The starting design was a 63-residue minibinder that laid two helices and their connecting loop against strands and loops of its target, a DUF3363 domain-containing protein from Pseudomonadota. All structures and binding effects described here were computed, not measured.

Target sequence: LATLRRRELDAVGEKLSAETGLSHVKAQIGEHVAGTVRQRLTLSSGRFAMIDDGLGFQLVPWSLDLERKLGQHVAGVAKDGGGIEWAIGRKRDLGI

Starting binder sequence: MSVLEIIQRFLDSYREFRDSILYYANNPYDNDGEIYTPEDVREMARIFLLANGKRLKKLLAAA

The predicted pose of the binder on its target:
Amino acid sequence: LATLRRRELDAVGEKLSAETGLSHVKAQIGEHVAGTVRQRLTLSSGRFAMIDDGLGFQLVPWSLDLERKLGQHVAGVAKDGGGIEWAIGRKRDLGI
Amino acid sequence: MSVLEIIQRFLDSYREFRDSILYYANNPYDNDGEIYTPEDVREMARIFLLANGKRLKKLLAAA
């Protein structure tokens, strides 16, 4: 199952790379993912986001955190399991 | 990809980052009630530079 998901993502990444001229780059666990949410992709393996930083892009699992961010800059950290911990605009804990 | 093209793409990416900050400031209902303080903006900028700087460095080294 993971191999089929990886194959599907690789194929879509190659297609998107040809269309955009950007490289498909995977983020390692703990690396930042920051860029514009360019597309929402509905694939047989699930829903994904194309995060385009102008110099390359990642394909990451879609999440509720992205639901109003299409076309906007987002930032997060790649975590175990392929997801992203998004850190877009959070309330400060002032204790007050 | 040429050095100049790499730099231009980095600048375009910065412009999109800037425009998103302005969009969030002007459209509170679209940001899920999130509050953006100057410190939040600074942190987002730091992350942008960290992530994009790493990729920029890789691309310039390969050019």
């Amino acid at each position: 199952l993971a191999t089929l998901r990886r194959r599907e993502l690789d194929a879509v990444g190659e297609k998107l790379s040809a269309e955009t001229g950007l490289s498909h780059v995977k983020a390692q666990i703990g690396e930042h993912v920051a860029g514009t949410v360019r597309q929402r992709l509905t694939l047989s393996s699930g829903r994904f986001a194309m995060i385009d930083d102008g110099l390359g892009f990642q394909l990451v699992p879609w999440s509720l955190d992205l639901e109003r961010k299409l076309g906007q800059h987002v930032a997060g950290v790649a975590k175990d399991g392929g997801g992203i911990e998004w850190a877009i605009g959070r309330k400060r804990d002032l204790g007050i | 990809m040429s050095v100049l093209e790499i730099i231009q793409r980095f600048l375009d990416s910065y412009r999109e980052f800037r425009d998103s900050i302005l969009y969030y400031a002007n459209n509170p209902y679209d940001n899920d009630g999130e509050i953006y303080t100057p410190e939040d903006v600074r942190e987002m900028a730091r992350i942008f530079l960290l992530a994009n700087g790493k990729r920029l460095k890789k691309l310039l080294a390969a050019a």

Helix 1 ran from target Gly54 past Thr36 and Arg38 to Gln72 and His73, while the loop reached target Arg68, Ile88 and Gly89. Helix 2 covered target His32, Ala75 and Leu55 and formed salt bridges with Glu31 and Asp53. Each mutant was made from the best binder so far, called the baseline.

## Mutant 1: Glu34→Val + Tyr36→Trp

Both original loop residues rested on target Gly89, and the tyrosine also on Ile88. The pair was predicted to be tolerated, leaving the baseline unchanged. Tryptophan hydrogen-bonded to the target's Ile88 backbone, perhaps offsetting contacts lost elsewhere with Arg68 and Gln72.

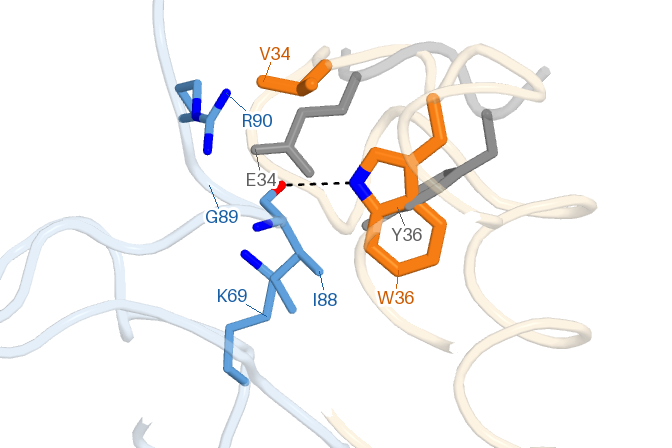
Glu34→Val + Tyr36→Trp near target Lys69 and Ile88 to Arg90, with old side chains gray, new ones orange and target residues blue. Here and below, any dashes link polar atoms that lie close in one sampled model; some don't hold up in repeat predictions, and the text doesn't count them.

## Mutant 2: Phe17→Met + Leu50→Ile

Phe17 in helix 1 lay against target His73, and Leu50 in helix 2 grazed target His32. This mutant was superior by the score and became the baseline. Methionine kept the His73 contact, isoleucine settled onto His32, and binder Met44 and Ala51 joined in. A closer fit around both histidines may explain the gain, though neither mutation was tested alone.

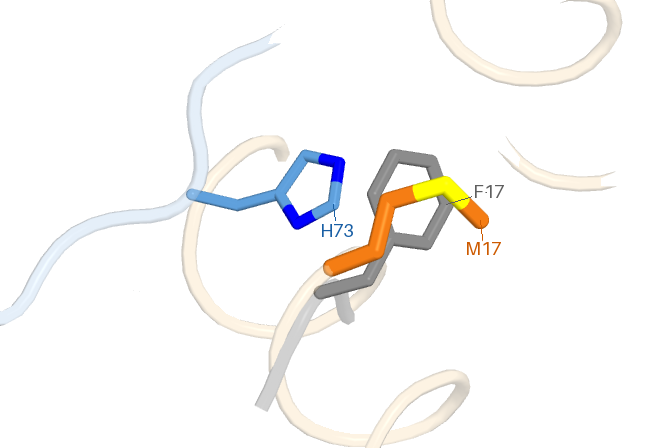
Phe17→Met beside target His73.

## Mutant 3: Arg9→Phe + Asn52→Lys

Arg9 in helix 1 touched target Gly54, and Asn52 in helix 2 touched target Asp53. The result was a far poorer predicted binder. It could not be placed reliably, so no contacts explain the loss.

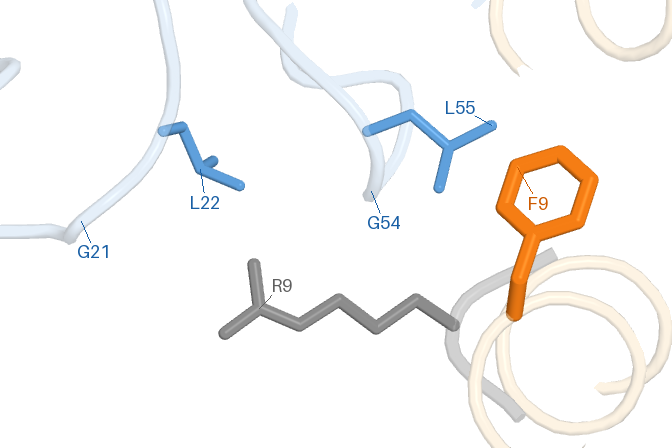
Arg9→Phe, overlaid on the baseline's pose, near target Leu22, Gly54 and Leu55.

## Mutant 4: Ile50→Lys + Leu59→Ala

These helix 2 residues contacted target His32 and Leu55, respectively. By the score, the mutant was level with the baseline, which stayed. Lysine still lay on His32, probably through its hydrocarbon stem. Alanine fell short of Leu55, but binder Arg9 reached it, possibly compensating.

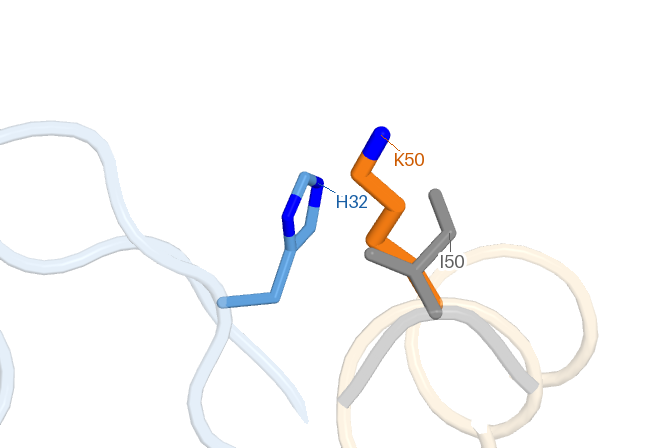
Ile50→Lys beside target His32.

## Mutant 5: Pro28→Asp + Met44→Phe

Pro28 in the loop had no lasting target contact, whereas Met44 in helix 2 met target His73. The mutant underperformed in silico. Aspartate found no partner, while phenylalanine spread across target His73, Val74 and Ala75. These contacts do not explain the decline, though losing proline may have loosened the loop.

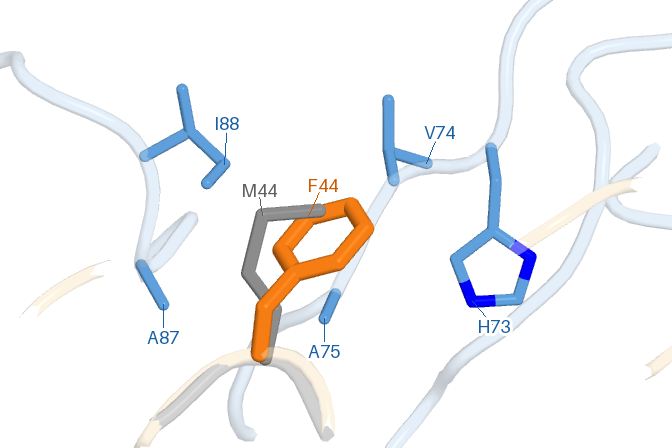
Met44→Phe near target His73, Val74 and Ala75.

## Mutant 6: Ile6→Met + Ile47→Glu

Ile6 in helix 1 brushed target Leu55, and Ile47 in helix 2 sat against target His32 and Ala75. The change was predicted to be severely damaging. No dependable pose emerged, but burying a charge in place of a nonpolar side chain is a plausible cost.

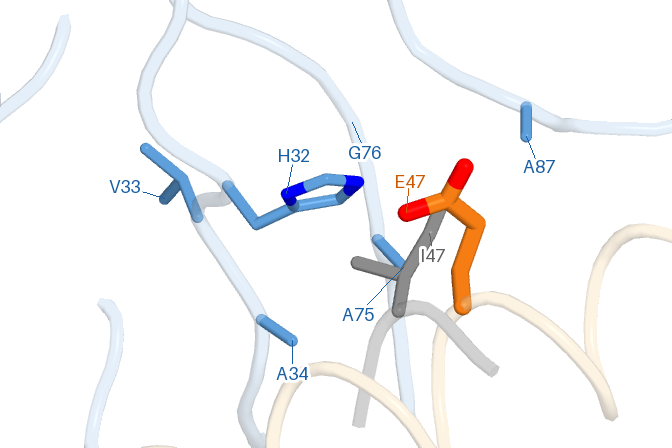
Ile47→Glu near target His32, Ala34 and Ala75.

## Mutant 7: Arg9→His + Asp30→Gln

Arg9 leaned on target Gly54, while Asp30 in the loop skimmed target Arg68. This mutant was far inferior by the score. Histidine reached target Leu22 and hydrogen-bonded to the Gly54 backbone, and glutamine grazed target Lys69. Losing binder Lys54's salt bridge to target Glu31 and binder Tyr24's contact with target Gln72 may have outweighed those gains.

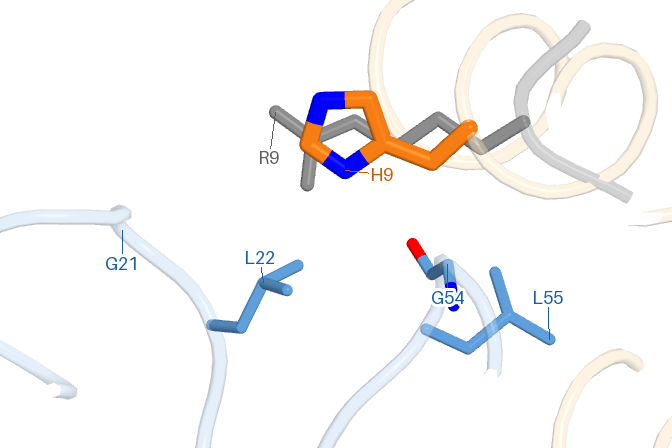
Arg9→His near target Leu22 and Gly54.

## Mutant 8: Met17→Phe + Asp40→Ile

Met17 contacted target His73, and Asp40 in helix 2 only just reached target Gly89 and Arg90. The mutations were predicted to be tolerated but were not kept. Phenylalanine held His73 and isoleucine lay against target Ile88 and Gly89, suggesting that extra contact need not bring a net benefit.

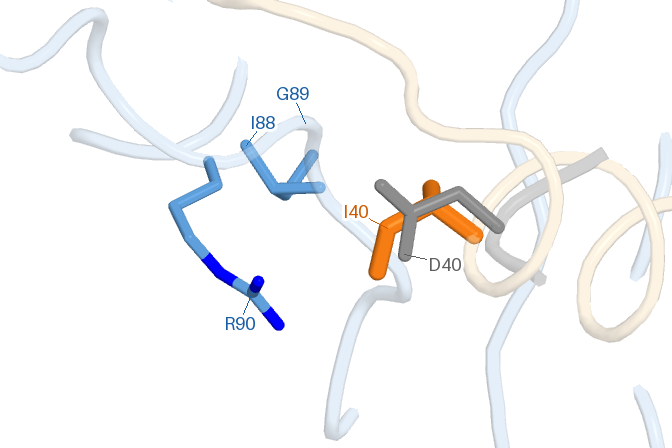
Asp40→Ile near target Ile88, Gly89 and Arg90.

## Mutant 9: Ile47→Leu + Ile50→Tyr

Both isoleucines rested on target His32, and Ile47 also on target Ala75. In silico, the mutant underperformed badly. The replacements kept those partners, but binder Lys54 lost target Glu31 and binder Arg55 lost target Val25. Altered branching or bulk may have shifted helix 2.

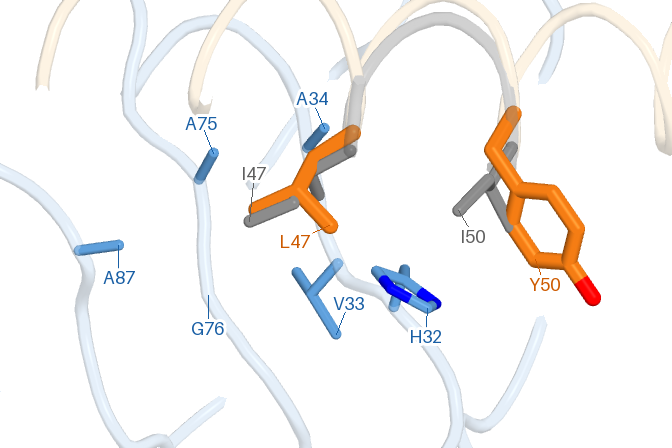
Ile47→Leu + Ile50→Tyr near target His32 and Ala75.

## Mutant 10: Glu16→Lys + Asp40→Pro

Glu16 in helix 1 hydrogen-bonded to target Thr36 and paired with Arg38, while Asp40 lightly touched target Gly89 and Arg90. A poorer predicted binder resulted. Lysine lost the glutamate's bonds, and proline merely brushed target Ala87. Repulsion from Arg38 and proline's disruption of the helix could both have contributed.

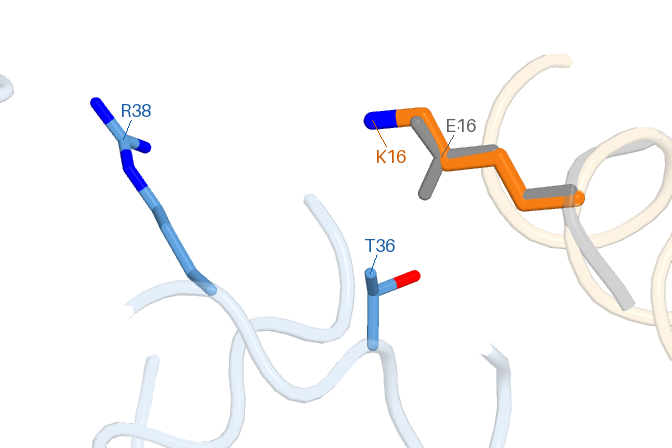
Glu16→Lys beside target Thr36 and Arg38.

## Mutant 11: Arg9→Ser + Ile50→Gln

The outgoing residues met target Gly54 and His32, respectively. By the score, the mutant was inferior. Both contacts survived, and serine added a hydrogen bond to the Gly54 backbone. However, binder Lys54 again parted from target Glu31, a possible cause.

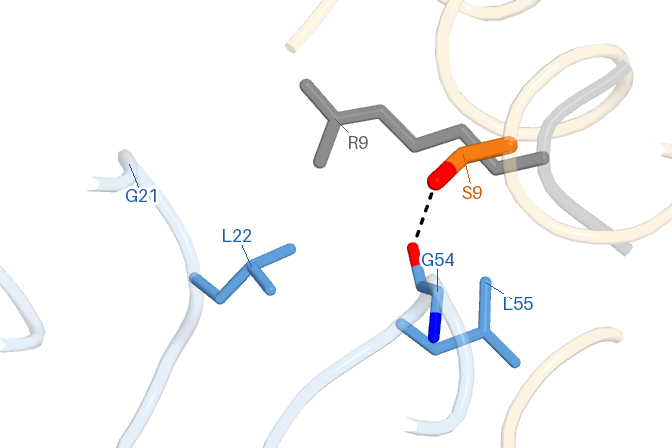
Arg9→Ser near target Gly54 and Leu55.

## Mutant 12: Ile50→Thr + Arg55→Trp

Ile50 touched target His32, while Arg55, further along helix 2, lay across target Val25 and Leu55 and formed a salt bridge with Asp53. The pair was predicted to be highly damaging. No trustworthy pose was available to explain this, although tryptophan cannot supply arginine's charge.

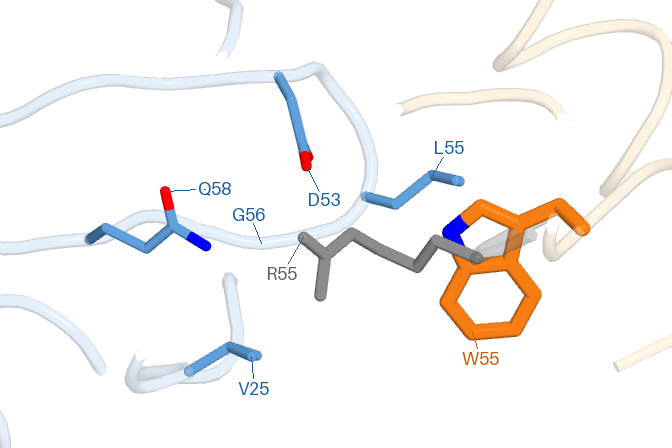
Arg55→Trp near target Val25, Asp53 and Leu55.

## Mutant 13: Asn52→Ile + Lys58→Glu

In helix 2, Asn52 contacted target Asp53 and Lys58 had no regular target partner. The mutant outperformed the baseline in silico and replaced it. Isoleucine met target Leu55, as did binder Arg9, while glutamate stayed free. Binder Ile21 and Asn31 engaged target His73 and Gln72 as binder Met44 and Ser20 gave up contacts there. Better nonpolar cover for Leu55 is a likely reason, but the charge reversal may also have mattered.

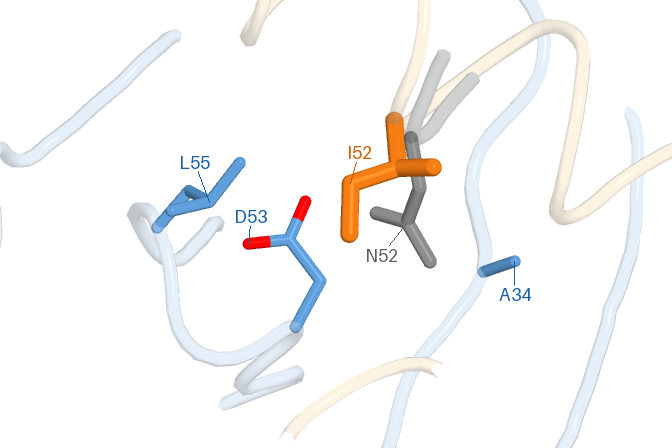
Asn52→Ile near target Ala34, Asp53 and Leu55.

## Mutant 14: Ile21→Thr + Leu56→Phe

Ile21 in helix 1 sat on target His73, and Leu56 in helix 2 on target Leu55. This was a much poorer predicted binder than the new baseline. Threonine made no lasting contact and phenylalanine scarcely reached Leu55, suggesting a worse fit at both patches.

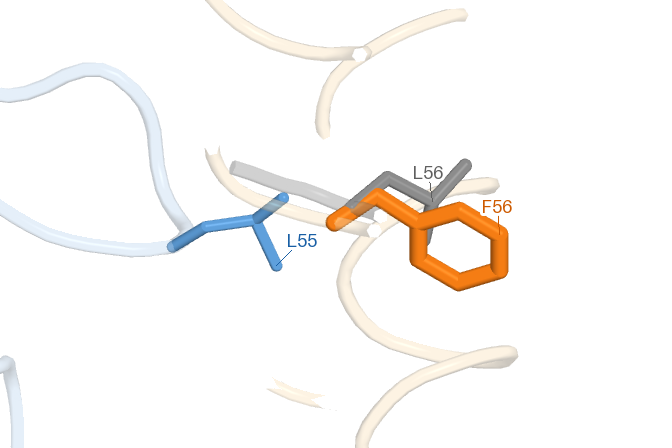
Leu56→Phe beside target Leu55.

## Mutant 15: Met17→Phe + Asp32→Asn

Met17 rested on target His73, and Asp32 in the loop formed a salt bridge with target Arg68. The mutant proved far inferior by the score. Asparagine hydrogen-bonded to Arg68 and phenylalanine retained His73, but binder Ile21 and Tyr24 lost their packing. Since Phe17 had been tolerated in mutant 8, the missing charge is a suspect, although the backgrounds differed.

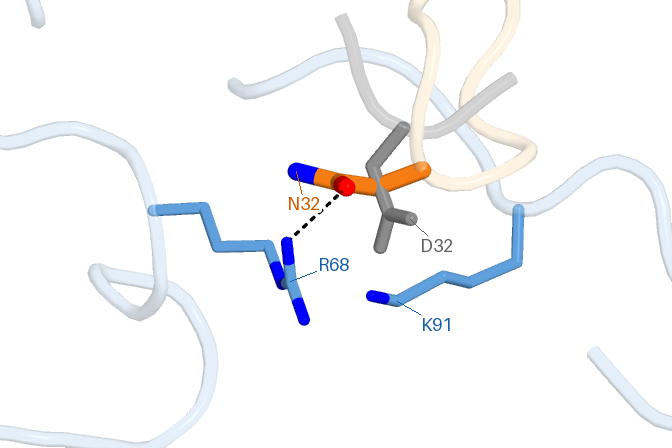
Asp32→Asn near target Arg68 and Lys91.

## Mutant 16: Ser20→Pro + Leu59→Phe

Ser20 in helix 1 hydrogen-bonded to the target's His73 backbone, and Leu59 touched target Leu55. Together the mutations were predicted to be very damaging. Phenylalanine added contact with target Ser23, but proline lost the hydrogen bond and probably distorted the helix, as nearby contacts with target Gln72 and His73 also vanished.

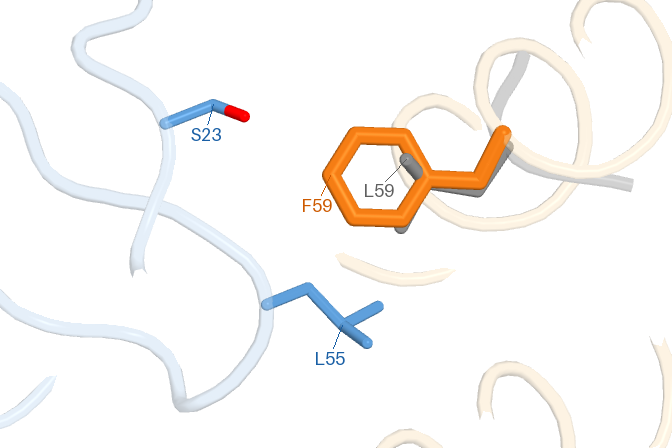
Leu59→Phe near target Ser23 and Leu55.

## Mutant 17: Arg9→Lys + Met17→Tyr

Arg9 lay against target Leu55, and Met17 against target His73. The mutant underperformed in silico by a wide margin. Lysine only skimmed target Gly54 and Leu55. Tyrosine stayed on His73 but may have crowded its neighbors, since binder Ser20 lost its hydrogen bond there and Ile21 its packing.

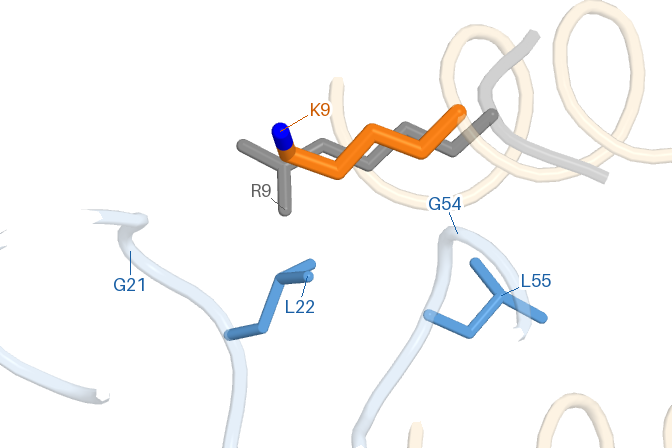
Arg9→Lys near target Gly54 and Leu55.

## The resulting design

Mutant 13 was the best overall. Carrying Phe17→Met + Leu50→Ile + Asn52→Ile + Lys58→Glu, it was a far better predicted binder than the start, with a confidently modelled interface.

Final binder sequence: MSVLEIIQRFLDSYREMRDSILYYANNPYDNDGEIYTPEDVREMARIFLIAIGKRLKELLAAA

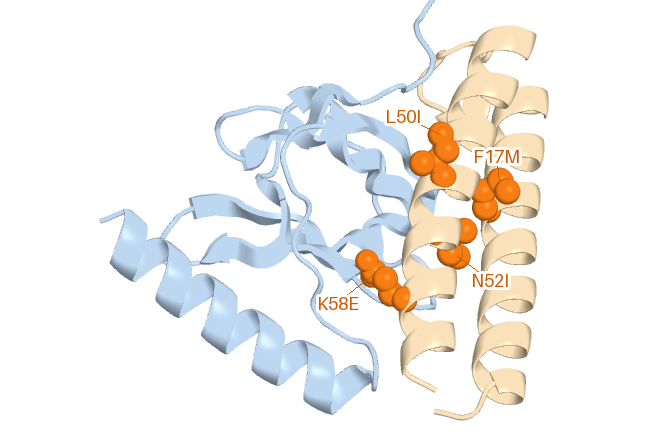
The final complex, with the target pale blue, the binder pale orange and the mutated side chains as orange spheres.

Because mutations came in pairs, preferences at single positions remain inferences. The predictions favored mostly aliphatic packing: binder Met17 and Ile21 on target His73, binder Ile47 and Ile50 on target His32, and binder Ile52 and Leu56 on target Leu55, joined by the long side chain of binder Arg9. Around these patches they favored matched charges, with binder Glu16, Asp32, Lys54 and Arg55 facing target Arg38, Arg68, Glu31 and Asp53, respectively, plus binder Ser20's hydrogen bond to the target backbone.

Binder positions 34, 36, 40 and 59 allowed some variation, as did 17 and 50. The predictions disfavored mutants that put proline in a helix, placed polar residues at 21 or 47, replaced Arg9, broke those salt bridges, or introduced aromatic bulk at 44, 50, 55 or 56.